Engineer: The target is a Roadblock/LAMTOR2 domain-containing protein from Eubacteriales, with this sequence: MIVSEEMKSVIKLITELDGYKCHGLVNYKKGVSALNEDSNPTDQSNFFPQQCTSIINTLFSSLKNLNGGTPNKLIVESSNMTMLIAIVNDTYFCGIGLEPNIDYQKASLALETLRKAIKLQY

The starting design is an antibody Fv, numbered sequentially along each chain: VH: EVQLVESGGGLVQPGGSLRLSCATSGFTFSELAMSWVRQPPGKALEWLGFINSKARGETTEYSASVKGRFSISRDNSQSILYLQMNTLRAEDSATYYCARLKTLTGKLDYWGQGTSVTVSS VL: DIVMTQSPSSLAVSAGEKVTMSCKSSQSLFSKKFNQEALAWYQQKPGQSPKLLIYWADDRASGVPDRFTGSGSGTDFTLTINGVQAEDLAVYYCKQSYSLFTFGGGTKLELK

The predicted pose of the binder on its target:
């Protein structure tokens, strides 16, 4: 199995964010995680692939109906978390889950770095 | 548009050496891994090896059938992939393809047209 | 080394028919890290270079028609062409990417 040192470096950048909770790569055609980072795939570190897939597919449909093009990025702020999701291509999205009140500039840069690395190698 | 063009094939005697080139365009060559695959006339595809991207230290891996005899290198400034073939044998006669490798999926998504190598006296 | 065995070695069908071909590996190709089967299918038309059809066992590559379907898991994989067309005349190769890369021996598809 070929594992990029660049990918490991990007993951370290993400996991060292203040307020880090989880990250993921999801195949939203299948609704499954495409990257398992630990031995416990059922915790929030797997980025809730089924639920997020449902949200993303609804977003594609809604933007099509609004002539809004295709989704590119989704940011969700709740009372207890912030989720950042970036569409990689027609099959995958990647994301970062954080505590609320995060450094948006730093988190957005980490998300874009992750998306770029996946786009390049996937 | 992504293009891969192999060259350097030809006739060579057993025990000889030959260096193949793969000129690339349409993508940032240094960022991606590259692979060599061969196909003897009328036979199946055979993977030979790959070389990783610049960021991954340009490390190489080879199939057991060519390890020790073949060497893959790259010139990132010219966007050229190389295959050095030494101690050639009759069974190395094949069409040689270069292909672009996506390392997270293992897919070979673009292929060249191939260059023919014939090892014969 | 992982051995990849394809069957049949060749088959002939009429246009519009459904075709299945088999690829078996000497060990499981399931990648826990990627939660995917490390198997791809390539098409090689006469006189042409190979072309990627399917990766991760069942994900179609960009531009590949819906009639091509990959399936299977573990050690047993299938490529199905639902409604074969004249341009599908080719040799089809499976390839494992679990441990380095190994191609199967190919299945030649001919039209009657």
């Amino acid at each position: 199995m070929i594992v990029s040192e660049e990918m490991k470096s990007v993951i370290k950048l993400i996991t060292e964010l203040d307020g880090y909770k989880c990250h993921g790569l999801v195949n939203y055609k299948k609704g499954v995680s495409a990257l398992n980072e630990d031995s416990n795939p059922t915790d929030q570190s797997n980025f809730f692939p089924q639920q997020c897939t449902s949200i993303i597919n609804t977003l594609f449909s809604s933007l099509k109906n609004l002539n809004g093009g295709t989704p590119n990025k989704l940011i969700v702020e709740s009372s207890n978390m912030t989720m950042l999701i970036a569409i990689v291509n027609d099959t995958y999205f990647c994301g970062i889950g954080l505590e609320p009140n995060i450094d948006y500039q730093k988190a957005s840069l980490a998300l874009e770095t992750l998306r770029k690395a996946i786009k390049l190698q996937y | 548009e992504v293009q891969l063009v192999e060259s350097g094939g030809g006739l060579v005697q057993p025990g000889g050496s030959l260096r193949l080139s793969c000129a690339t365009s349409g993508f940032t060559f240094s960022e991606l891994a590259m692979s060599w695959v061969r196909q003897p006339p009328g036979k199946a595809l055979e993977w030979l090896g790959f070389i990783n991207s610049k960021a991954r230290g340009e490390t190489t891996e080879y199939s057991a059938s060519v390890k020790g005899r073949f060497s893959i290198s790259r010139d990132n400034s010219q966007s050229i992939l190389y295959l050095q073939m030494n101690t050639l044998r009759a069974e190395d006669s094949a069409t040689y393809y270069c292909a672009r490798l996506k390392t997270l999926t293992g897919k070979l998504d673009y292929w060249g047209q191939g260059t023919s190598v014939t090892v014969s006296s | 080394d992982i051995v990849m065995t394809q069957s049949p070695s060749s088959l002939a069908v009429s246009a519009g028919e459904k075709v299945t071909m088999s690829c078996k590996s000497s060990q499981s190709l399931f990648s826990k890290k990627f939660n995917q089967e490390a198997l791809a299918w390539y098409q090689q038309k006469p006189g042409q270079s190979p072309k990627l059809l399917i990766y991760w066992a069942d994900d179609r590559a960009s531009g590949v028609p819906d009639r091509f379907t990959g399936s299977g898991s573990g050690t047993d994989f299938t490529l199905t062409i639902n409604g074969v067309q004249a341009e599908d005349l080719a040799v089809y190769y499976c390839k494992q990417s679990y441990s380095l890369f190994t191609f199967g021996g190919g299945t030649k598809l001919e039209l009657k």

How does it sit?

Analyst: It gathers around both ends of the target chain. Heavy CDR-H3 lies against target L120, Q121 and Y122, while heavy F50, heavy T103 and light F101 surround target I2. Light CDR-L1 follows target S33 to N36, and light D58 and D59 pair with target K30. All structures and binding changes here come from a computer model judging predicted interfaces, with nothing measured.

Engineer: With that as the template, what does heavy L104->I + light K33->R do?

Analyst: The pair is predicted to be harmful. In the template, heavy L104 nestles against target M7, Q121 and Y122, and light K33 lies along target V3 and L35. Both also make backbone hydrogen bonds. The candidate has no reliable placement, so even conservative changes of shape may matter, though I cannot say which one does.

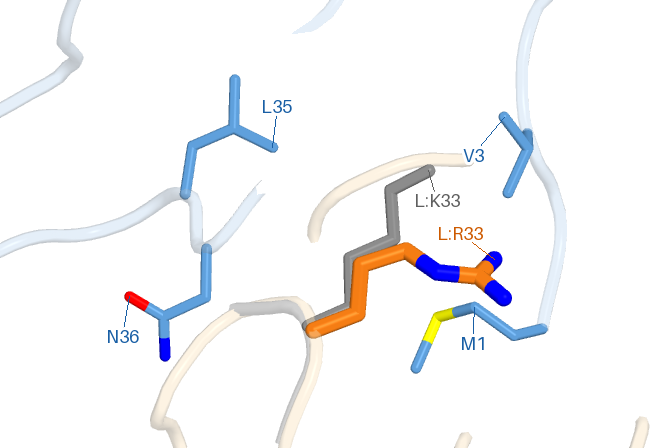
Light K33->R is overlaid on the template's pose near target M1, V3, L35 and N36, with the old side chain gray, the new one orange and the target blue. These views use one predicted model apiece and draw its polar contacts as dashes; the discussion ignores those that don't recur across predictions.

Engineer: How about heavy N52->S + light D58->L?

Analyst: This is also predicted to be harmful. Heavy N52 has no consistent contact, but light D58 forms a salt bridge with target K30, which leucine cannot make. That is a plausible cause, although the substitutions come together and the new pose is uncertain.

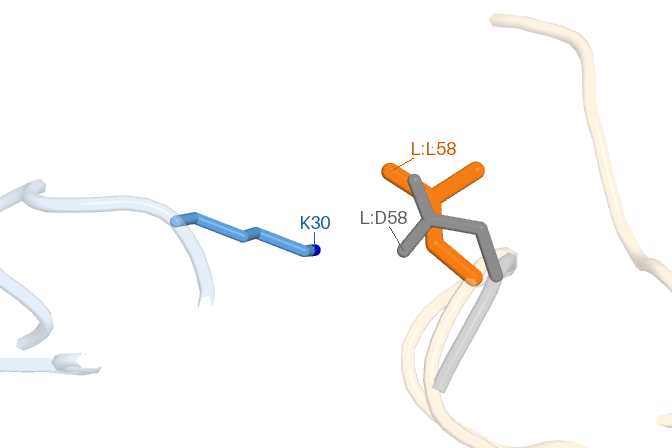
Light D58->L is overlaid on the template's pose beside target K30.

Engineer: And heavy L101->Y + light Y98->S?

Analyst: The prediction is harmful. Heavy L101 makes no lasting contact, and light Y98 bonds to target M1 backbone to backbone. Serine could keep that bond in principle, and the candidate's position is unresolved, so the contacts leave this unexplained.

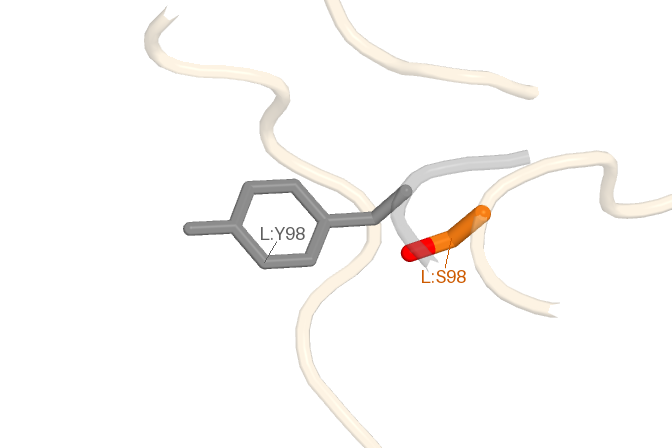
Light Y98->S is shown, with no target residue close enough to draw.

Engineer: What happens with heavy K102->A alone?

Analyst: It is predicted to be harmful. This CDR-H3 lysine hydrogen-bonds to the backbone of target L120 and rests against Q121 and Y122. The alanine candidate finds no dependable pose. I infer that the long chain and charged tip help hold the end of the target's last helix.

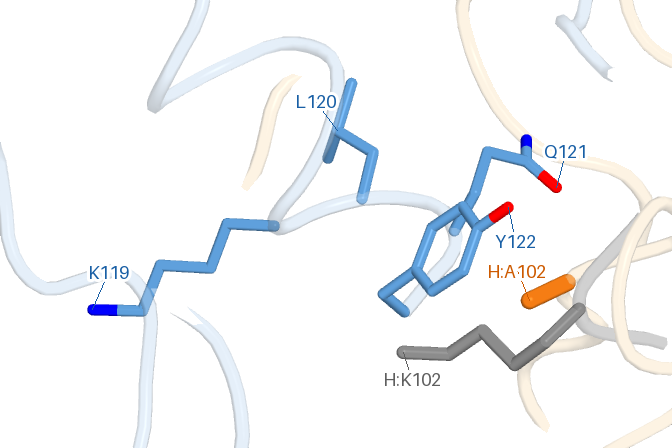
Heavy K102->A is shown with target K119, L120, Q121 and Y122.

Engineer: What about heavy T103->H + light W56->Y?

Analyst: Together they are predicted to be harmful. Heavy T103 bridges the target's ends, touching I2 and hydrogen-bonding to Q121, while light W56 only grazes target Y92 and Y122. Histidine may be too bulky for that bridge, but without a trustworthy pose either substitution could be responsible.

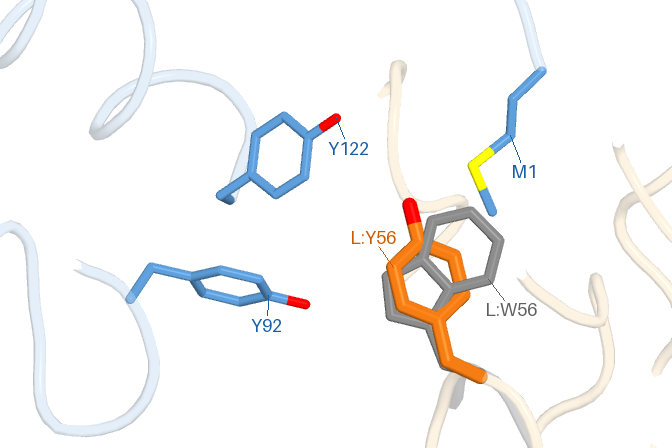
Light W56->Y is shown with target M1, Y92 and Y122.

Engineer: And heavy T103->N + light F101->M?

Analyst: Harmful again, by prediction. Both original residues contact target I2. Asparagine lacks threonine's methyl group, and methionine replaces a rigid ring with a flexible chain. The fit around I2 may loosen, though the new contacts cannot be read with confidence.

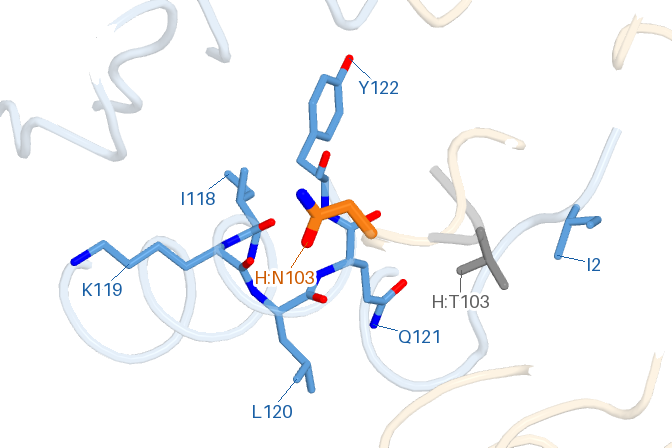
Heavy T103->N is overlaid on the template's pose near target I2 and I118 through Y122.

Engineer: How does heavy K107->L fare?

Analyst: That substitution is predicted to be harmful. The lysine donates a hydrogen bond to the backbone of target Y122, the last residue of the modelled chain. Leucine's side chain has no donor, which probably explains why this candidate does not settle into a clear position.

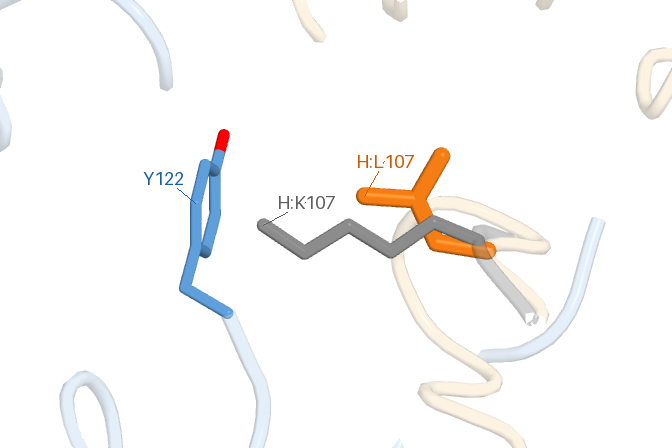
Heavy K107->L is overlaid on the template's pose beside target Y122.

Engineer: What do light F34->W + light F101->Y do?

Analyst: They are predicted to be harmful. Light F34 sits against target M1, and light F101 against target I2. Both replacements stay aromatic but add size and a polar group, which these greasy partners may not suit. The pose is doubtful, and neither change is isolated.

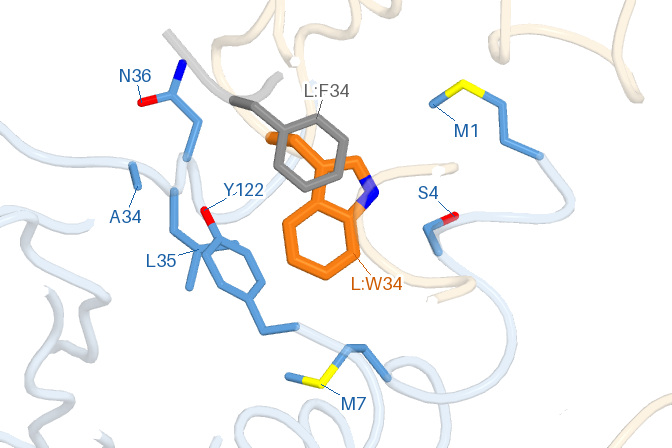
Light F34->W is shown with target M1, S4, M7, A34, L35, N36 and Y122.

Engineer: And light F101->R by itself?

Analyst: Arginine there is predicted to be harmful. It swaps the ring beside target I2 for a charged group, and no convincing pose emerges. Along with the methionine and tyrosine candidates, this suggests a preference for phenylalanine's flat, nonpolar face, though only arginine appears alone.

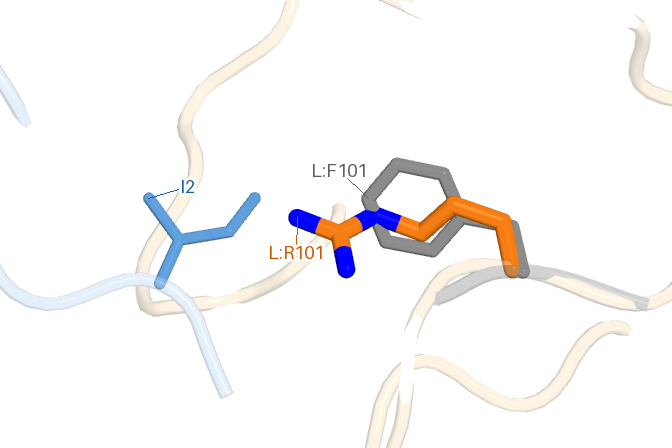
Light F101->R is overlaid on the template's pose beside target I2.

Engineer: What about light Y55->H, in the framework?

Analyst: It is predicted to be helpful, and the candidate becomes the template. The tyrosine only brushes target Y92, and the histidine has no regular contact, so the contacts do not account for the gain.

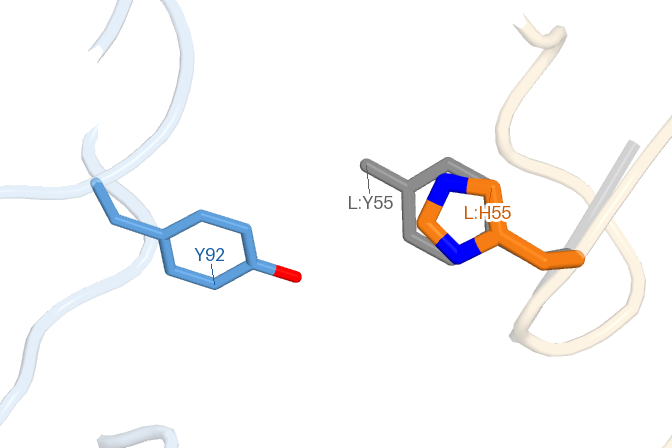
Light Y55->H is shown with target Y92.

Engineer: What comes of heavy R56->D + light K33->E?

Analyst: This pair is predicted to be strongly helpful, and both enter the template. Beforehand, heavy R56 in CDR-H2 hydrogen-bonds to target S4, touches Q121 and forms a salt bridge with E6. Aspartate keeps a bond to S4 and bonds to the backbone of target E5 and E6, despite the like charge on E6. Those residues begin a helix, whose exposed backbone NH groups suit a short acidic side chain.

Light E33 keeps the backbone bond to target N36, but loses the lysine's contacts with V3 and L35 and its salt bridge to E37. Elsewhere, heavy K102 gains a bond to the backbone of target K119, and heavy T103 gains a backbone bond with target Q121 as heavy E31 loses one. Capping the helix is an attractive explanation, but the credit belongs to the pair.

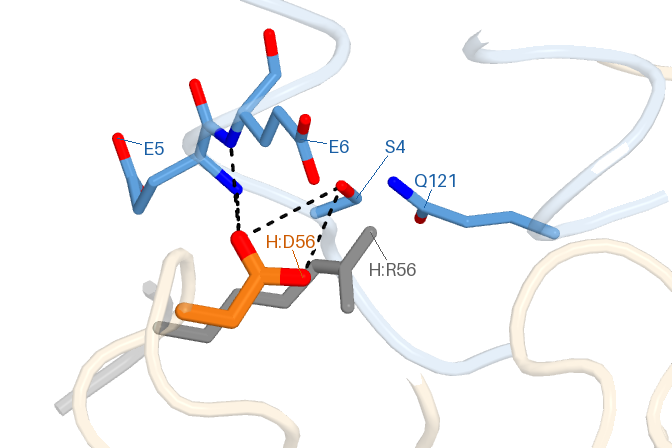
Heavy R56->D is shown with target S4, E5, E6 and Q121.

Engineer: Then what about heavy D56->E + heavy L104->D?

Analyst: The prediction is strongly harmful. Heavy E56 still bonds to the backbone of target E5 and E6, but loses the hydrogen bond to S4. Heavy D104 bonds to target S4 and touches V3, giving up the leucine's contacts with M7 and Y122. Heavy T103 also leaves target I2, and heavy K102 lets go of target L120 and Y122. New polar bonds seem a poor exchange for that nonpolar packing, although the longer glutamate may contribute too.

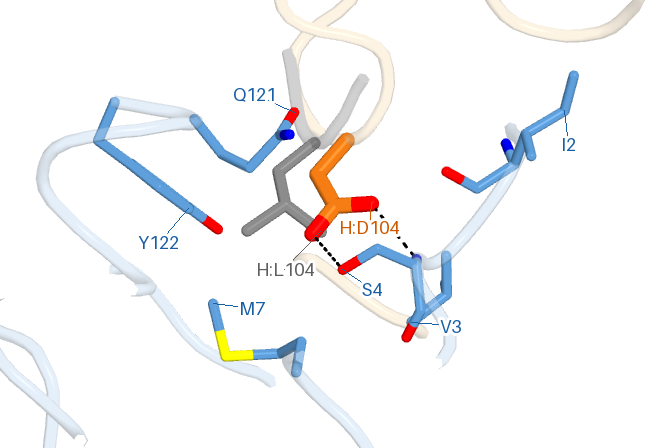
Heavy L104->D is shown with target I2, V3, S4, M7, Q121 and Y122.

Engineer: And light Q36->S + light H55->Y?

Analyst: The combination is predicted to be helpful and is carried into the template. Light Q36 in CDR-L1 skims target A34, Y92 and Y122, whereas serine makes no consistent contact. Light position 55 returns to tyrosine, just reaching target Y92 as the histidine does in the preceding template. A smaller residue at light 36 might give its neighbours room, but these faint contacts establish no cause.

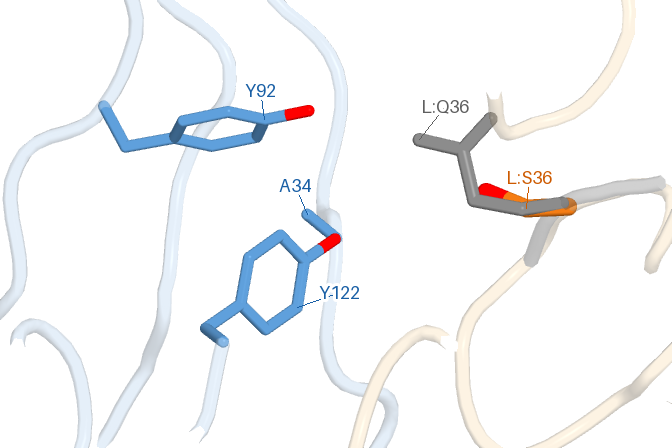
Light Q36->S is shown with target A34, Y92 and Y122.

Engineer: What does heavy N52->Y do?

Analyst: It is predicted to be very harmful. The CDR-H2 asparagine lightly meets target I2 and V3, and tyrosine just grazes I2. Farther away, heavy K102 loses its bond to target K119, and light K32 loses its bond to target N36. The large ring may shift the whole fit while adding little packing.

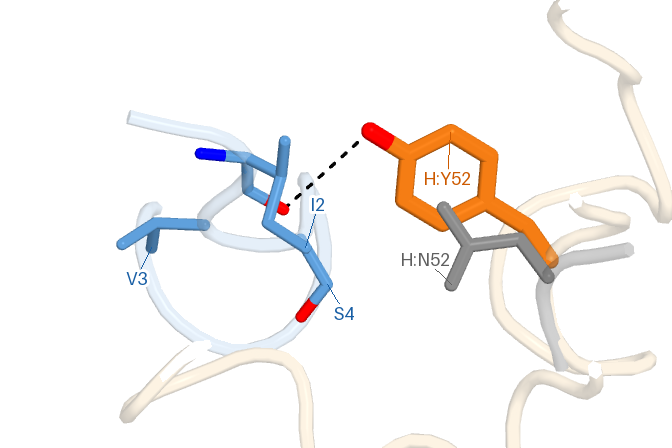
Heavy N52->Y is shown with target I2, V3 and S4.

Engineer: How about light D58->F?

Analyst: Phenylalanine there is predicted to be strongly harmful. The salt bridge with target K30 gives way to a glancing touch. CDR-H3 contacts shift too: heavy L104 trades target M7 for I118, and heavy K102 loses its bond to target K119. With the earlier leucine candidate, this suggests that K30 wants an acidic partner here.

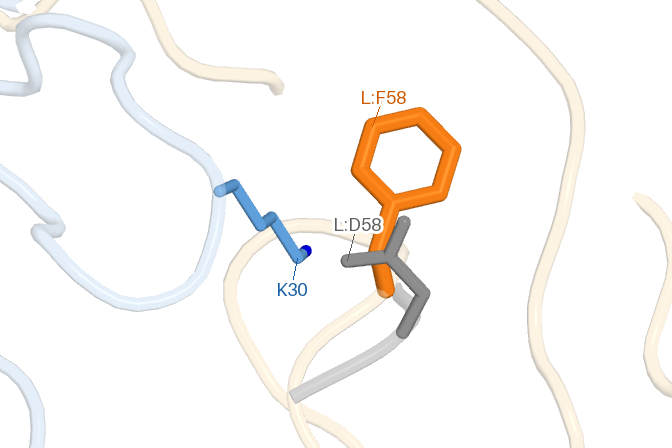
Light D58->F is shown beside target K30.

Engineer: Which design comes out best overall?

Analyst: The one carrying heavy R56->D + light K33->E + light Q36->S. It is predicted to bind far better than the start, with moderate confidence in its interface. Its sequence is: VH: EVQLVESGGGLVQPGGSLRLSCATSGFTFSELAMSWVRQPPGKALEWLGFINSKADGETTEYSASVKGRFSISRDNSQSILYLQMNTLRAEDSATYYCARLKTLTGKLDYWGQGTSVTVSS VL: DIVMTQSPSSLAVSAGEKVTMSCKSSQSLFSKEFNSEALAWYQQKPGQSPKLLIYWADDRASGVPDRFTGSGSGTDFTLTINGVQAEDLAVYYCKQSYSLFTFGGGTKLELK

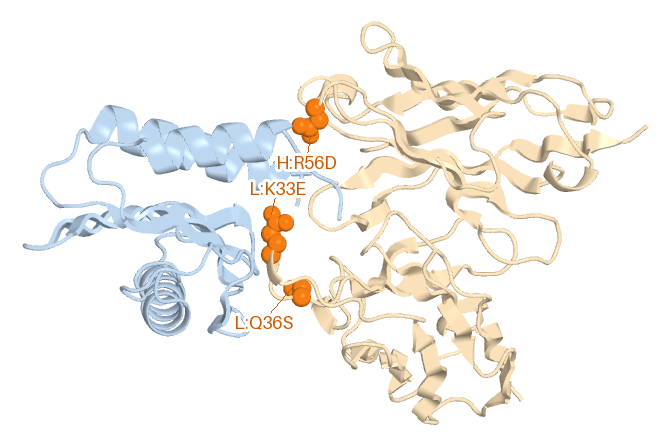
The final complex is shown with the target pale blue, the binder pale orange and the side chains that differ from the start as orange spheres.

Engineer: So what does this target want from a binder?

Analyst: The predictions favor holding both ends of its chain together. Target M1 and I2 suit nonpolar faces, supplied by light F34, light F101 and heavy F50, with compact heavy T103 bridging to target Q121. Heavy L104 covers target M7 and Y122, while lysines at heavy 102 and 107 donate hydrogen bonds to the backbone at the target's far end.

At the edges, they favor aspartate at light 58 facing target K30, and aspartate at heavy 56 at the start of the first helix, with the latter supported only alongside light E33. They disfavor stripping those lysines of their charged tips, putting charge against target I2, placing a bulky ring at heavy 52, and replacing the acid at light 58 with a hydrophobic side chain.